The DUF433 domain-containing protein from an Acidobacteriota bacterium poses a problem of mixed chemistry: its helices present aromatic and aliphatic side chains interspersed with charges, so a binder must cover nonpolar surface while accommodating the polar groups beside it. All structures and outcomes described here were computed, and none came from an experiment.

Target sequence: MNNSYVEKRDEGFWIAGKRISLDSIVYAFRRGQSPESIRRSFPLLTLEEIYGAIAFYLAHQAEIDSYLIQEEKEFESMRGQSNDADWQAKMNKARQDLLTPQV

Starting 80-residue minibinder: MSEREELQELVIMVYAAAAEDNDRAKAIEMLIKRHRHYFKRGKDEAAQKVENLIVALQSKDAKLLADEKIAKKLLKKVLQ

Predicted complex (target, then binder):
């Protein structure tokens, strides 16, 4: 399911040719922001791209709403889980490198 | 955990992950989920900062983010 303004890739929906997710536009729209107000938050997008993304969302609302609900549940479950030990060791060293002013 | 502390952790992750292709891919997935979290809650500035980190890790020069001096500059910019 695609149109000129939205690409489905990497298990998500994206503004065509850009690294800006559809999710961001949908959440702003749901909060009641107009396309013009959204444009002020995303100055790299045109109004055409924003209107196109909103139209795509409204045309596929049930599927996209379900997708967003699943992403929220997955995010909440991640808060209570740790990564593997190798990843944690990299993070601990990185914290030492960046947060500890030495020499 | 405060928003400032969360953003700090994300920059630390970018620095930790930048050198290796598999680590960058893992970090990008985590950043995408954090971006959605901030945008859902109306935290537009934080969401933009996360999107910028995603773009940086996807760039041709992403491995430079494993440099401590470059990462410290990025951290300062993100937290200002």
């Amino acid at each position: 399911m695609n149109n000129s303004y939205v690409e489905k890739r990497d298990e998500g929906f994206w503004i065509a040719g850009k690294r800006i997710s559809l999710d961001s536009i949908v959440y702003a729209f749901r909060r009641g922001q107009s396309p013009e107000s959204i444009r002020r938050s995303f100055p790299l997008l045109t109004l055409e791209e924003i209107y196109g993304a909103i139209a795509f969302y409204l045309a596929h609302q049930a599927e996209i709403d379900s997708y967003l609900i699943q992403e929220e549940k997955e995010f909440e479950s991640m808060r209570g889980q740790s990564n593997d030990a190798d990843w944690q060791a990299k993070m601990n060293k990185a914290r030492q490198d960046l947060l500890t002013p030495q020499v | 955990m405060s928003e400032r502390e969360e953003l700090q952790e994300l920059v630390i992750m970018v620095y930790a992950a930048a050198a290796e292709d598999n680590d960058r891919a893992k970090a990008i997935e985590m950043l995408i989920k954090r971006h959605r979290h901030y945008f859902k809650r109306g935290k537009d500035e934080a969401a933009q900062k996360v999107e910028n980190l995603i773009v940086a890790l996807q760039s041709k020069d992403a491995k430079l983010l494993a440099d401590e001096k470059i990462a410290k500059k990025l951290l300062k910019k993100v937290l200002q």

Initially, binder helix 1 lay along the target surface from W87 to L99, helix 2 reached target F75, M78 and W87, and helix 5 touched target L98. Each mutant was compared with the parent sequence, the best design at that point. All mutations were in the binder.

## Mutant 1: E9→F + A27→R

Relative to the parent sequence, E9→F + A27→R made the binder a better predicted partner for the target. In helix 1, E9 had formed a salt bridge with target R95, whereas F9 packed against target R79 and M91. In helix 2, R27 lay against target W87, which alanine had only grazed. Added packing may have helped, but the pose also shifted and the two contributions were not separated. This mutant became the parent sequence.

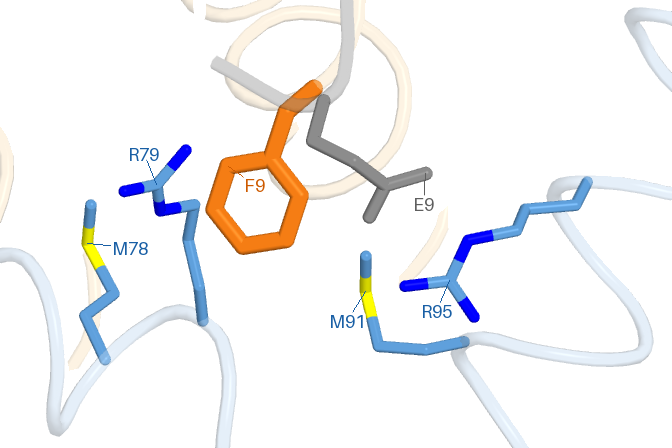
E9→F near target M78, R79, M91 and R95, with the old side chain gray, the new one orange and target residues blue. Throughout, dashed lines are the polar contacts of just the one model drawn; a bond that most other predictions lack is treated as absent in the text.

## Mutant 2: K72→R

When introduced into helix 5, K72→R had essentially no effect on predicted binding. Arginine kept lysine's contact with target L98, reached target Q102 and hydrogen-bonded to the target backbone at D97 and T100. Such bonds may merely have replaced those to water. The mutation was not retained.

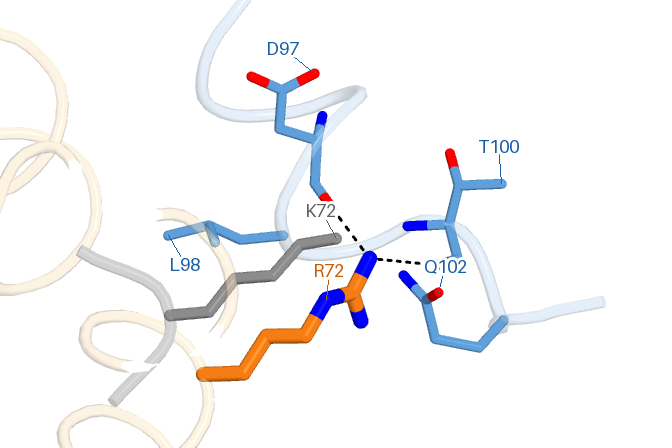
K72→R beside target D97, L98, T100 and Q102.

## Mutant 3: A16→L

If A16→L were made, binding would probably be compromised. In helix 1, A16 had nestled against target W87 and K90, and the mutant yielded no reliable pose. The space probably could not accommodate leucine, and alanine was kept.

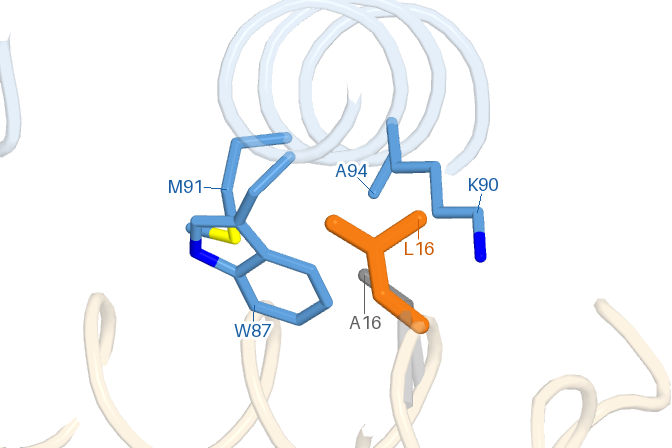
A16→L, superimposed on the parent pose, with target W87, K90, M91 and A94.

## Mutant 4: E6→F

Applied to helix 1, E6→F was predicted to be highly detrimental to binding. E6 had rested against target F75, a plausible partner for an aromatic ring, yet the mutant could not be placed with confidence. The contacts left the cause unclear, and the mutation was discarded.

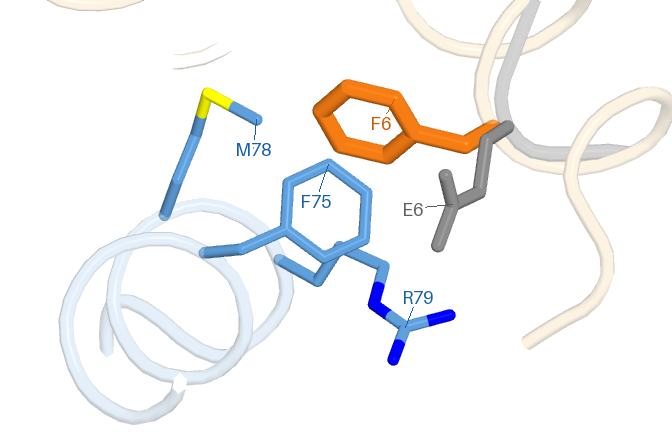
E6→F, superimposed on the parent pose, with target F75, M78 and R79.

## Mutant 5: M1→D + Y15→R

M1→D + Y15→R made the binder a much poorer predicted partner, with no dependable pose. Terminal M1 had touched target R79, while Y15 in helix 1 had covered target A94, D97 and L98 and hydrogen-bonded to D97. Losing the ring was a plausible cause, although neither mutation was tested alone. Both were dropped.

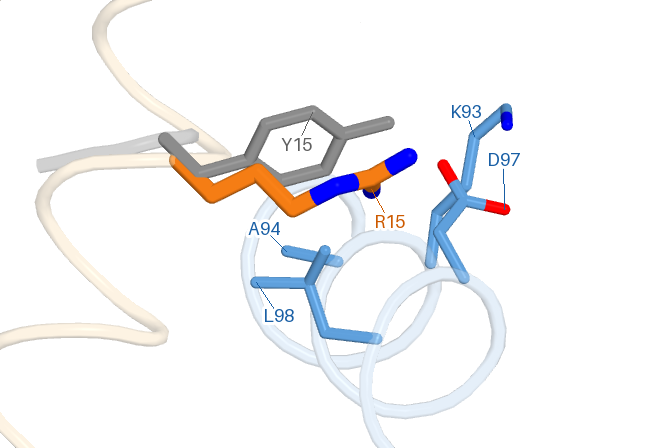
Y15→R, superimposed on the parent pose, with target K93, A94, D97 and L98.

## Mutant 6: M30→F + R34→M

Introduced together into helix 2, M30→F + R34→M left predicted binding about the same. F30 met target M78 and M34 met target F75, just as their predecessors had. The new side chains found no additional partners, and the parent sequence stood.

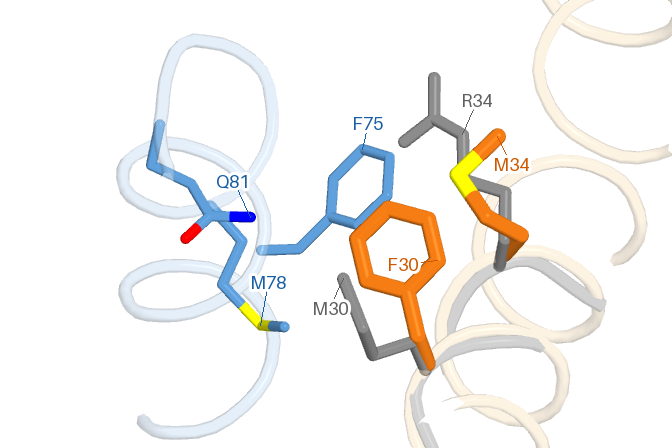
M30→F + R34→M near target F75, M78 and Q81, with the parent superimposed on the mutant pose.

## Mutant 7: R34→Y

With R34→Y, binding would probably be greatly improved. Arginine had packed against target F75 alone, whereas tyrosine spanned target F75, M78 and R79. Its broad ring apparently filled this patch as neither arginine nor methionine had. Salt bridges also appeared from binder E6 to target R79 and from binder R41 to target E72. This mutant became the parent sequence.

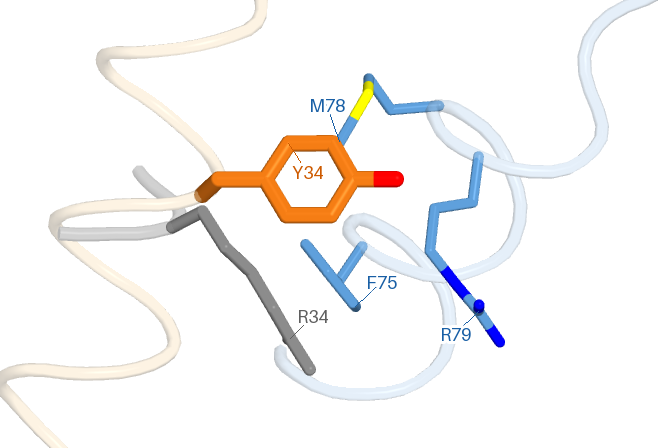
R34→Y with target F75, M78 and R79.

## Mutant 8: R41→L

In helix 2, R41→L was predicted to be detrimental. Arginine had packed against and hydrogen-bonded to target Y27 while pairing with target E72; leucine only brushed target R31. Neighboring binder K40 also lost its salt bridges to target D23 and E71. This polar network seemed to depend on the arginine, which was kept.

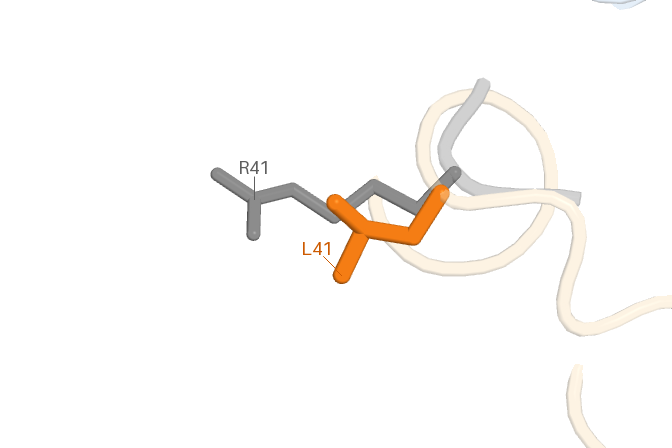
R41→L, with the parent superimposed on the mutant pose and no target residue near enough to draw.

## Mutant 9: R27→A

The reversion R27→A gave an equivalent predicted binder, although positions 27 and 16 both lost contact with target W87. Arginine therefore seemed dispensable in this background, suggesting that F9 had supplied the gain in the first mutant. The parent sequence retained R27.

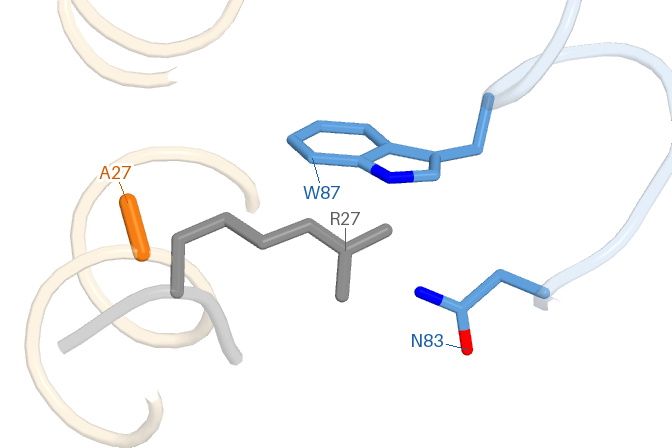
R27→A near target N83 and W87.

## Mutant 10: I12→Y

When introduced into helix 1, I12→Y had little effect on predicted binding. Isoleucine had contacted target M91, A94, R95 and L99; tyrosine kept the last two and exchanged the others for target L98. Packing seemed redistributed rather than improved, and I12 stayed.

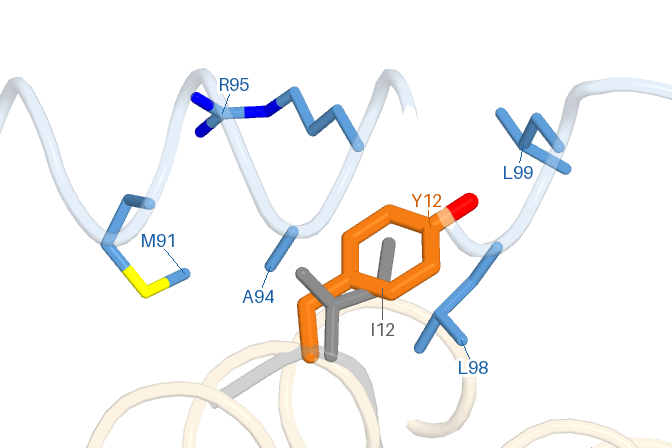
I12→Y among target M91, A94, R95, L98 and L99.

## Mutant 11: E6→F

If E6→F were made in the Y34 background, binding would probably be compromised. Phenylalanine packed against target F75 and R79, but the salt bridge from E6 to R79 disappeared, as did the contact of binder M30 with target M78. The ring apparently did not repay these losses, and glutamate was kept.

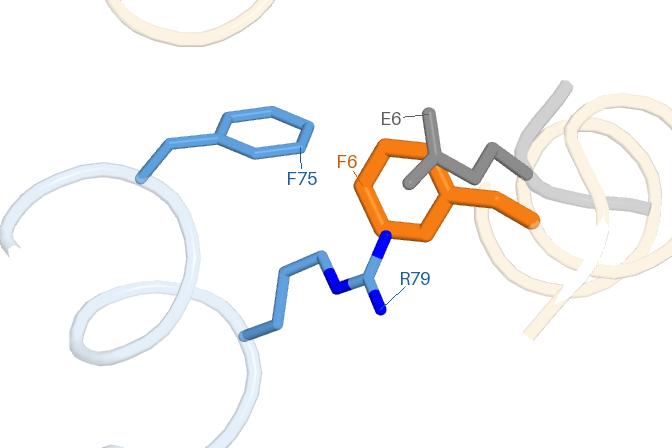
E6→F with target F75 and R79.

## Mutant 12: D44→Y

Applied to helix 3, D44→Y was predicted to be beneficial. Aspartate had made no persistent target contact in the parent, and tyrosine only skimmed target R19, I20 and F42. Such light contacts did not readily explain the gain. This mutant became the parent sequence.

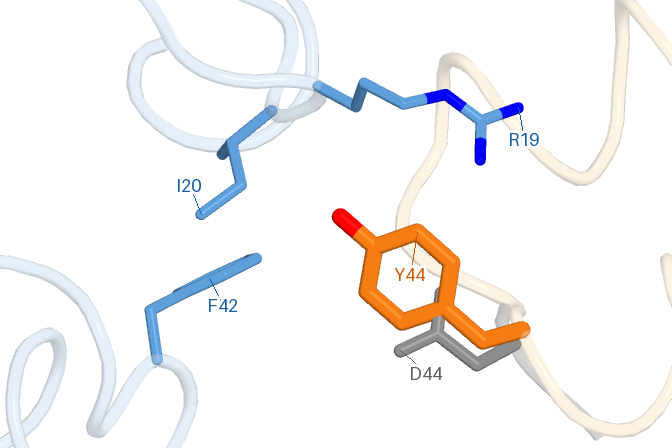
D44→Y near target R19, I20 and F42.

## Mutant 13: K33→A

K33→A, in helix 2, produced a binder predicted to match its parent. Alanine still touched target M78, suggesting that lysine's length and charge mattered little, although binder Y34 lost contact with that methionine. The mutation was not adopted.

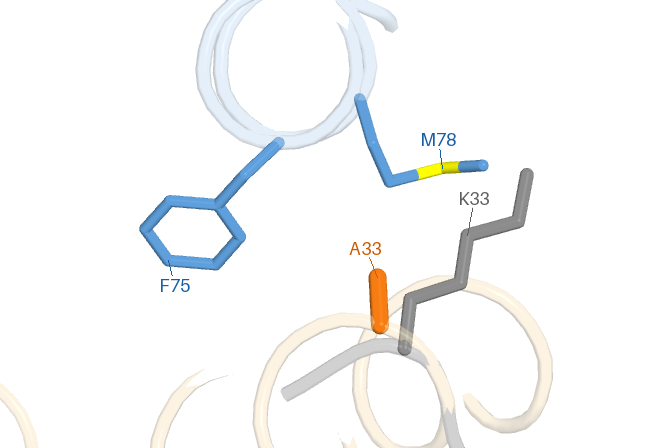
K33→A beside target F75 and M78.

## Mutant 14: H37→R

When introduced into helix 2, H37→R scarcely altered predicted binding. Arginine preserved histidine's packing against target F75 and added a salt bridge to target E72. That carboxylate already had a partner in binder R41, perhaps limiting the value of another. H37 remained.

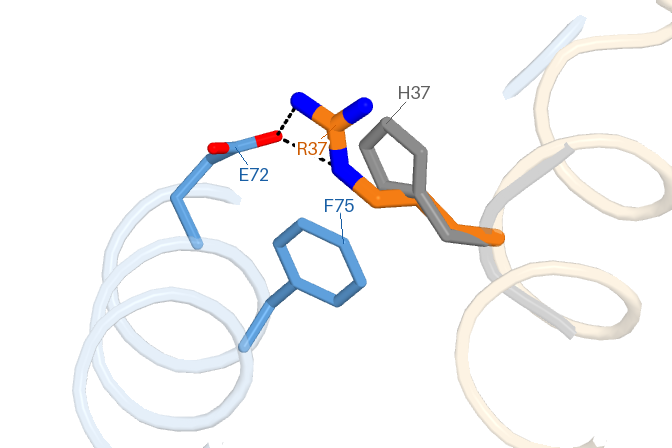
H37→R with target E72 and F75.

## Mutant 15: D23→N + Y44→W

With D23→N + Y44→W, binding would probably be weakened. In helix 2, neutral N23 still met target W87 but lacked aspartate's salt bridge to target K90. W44 settled against target F42, one of three residues that tyrosine had skimmed. The lost charge pair may have been responsible, but the effects were not separated. Neither mutation was kept.

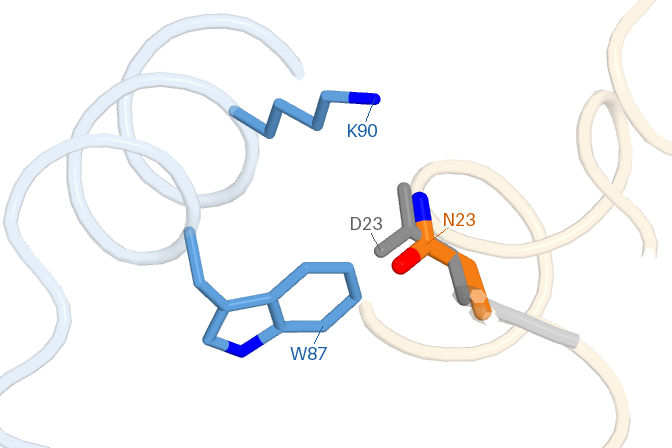
D23→N with target W87 and K90.

## Mutant 16: E68→R + L75→H

Applied to helix 5, E68→R + L75→H was predicted to be highly detrimental. R68 removed a like-charge pairing with target D97 and hydrogen-bonded to its backbone. Binder L75 had lightly touched target L98 and L99, whereas H75 grazed only L99. Binder Y34 also lost target R79, and binder R36 its bond to the target E11 backbone. The more polar histidine may have unsettled packing, but neither mutation was isolated, and both were dropped.

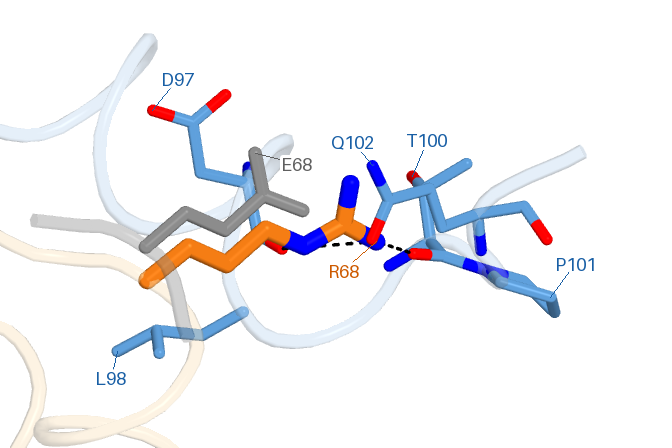
E68→R near target D97, L98, T100, P101 and Q102.

## What the target favors

The best design carried E9→F + A27→R + R34→Y + D44→Y and was predicted, with a confident interface, to bind far better than the starting sequence.

Final sequence: MSEREELQFLVIMVYAAAAEDNDRAKRIEMLIKYHRHYFKRGKYEAAQKVENLIVALQSKDAKLLADEKIAKKLLKKVLQ

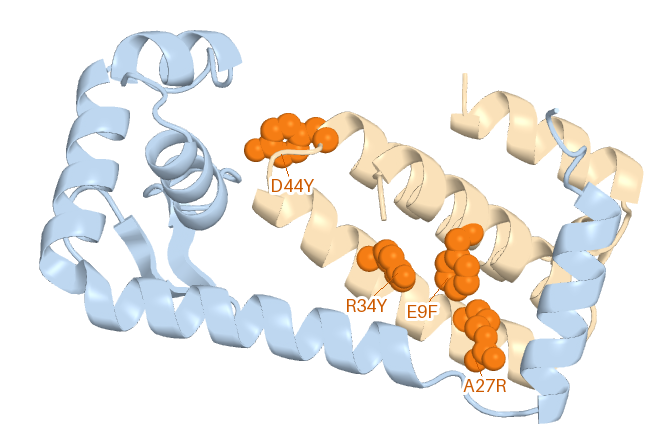
The final complex, with the target pale blue, the binder pale orange and side chains differing from the start as orange spheres.

The predictions favored tyrosine at binder position 34, spanning target F75, M78 and R79, and probably phenylalanine at 9 against target M91. Along helix 1, they were consistent with hydrophobic bulk at 12, tyrosine at 15 over target A94, D97 and L98, and a small residue at 16. Tyrosine was also preferred to aspartate at 44, for unclear reasons.

Around this packing, the preferred design paired binder E6 with target R79, binder D23 with target K90, and binder R36, K40 and R41 with the acidic patch of target D23, E71 and E72. Binder positions 27, 33, 37 and 72 tolerated the substitutions tried, and added polar contacts at the last two brought no predicted gain. The predictions disfavored leucine at 16 or 41, phenylalanine at 6, and the paired mutations at 1 and 15, 23 and 44, and 68 and 75.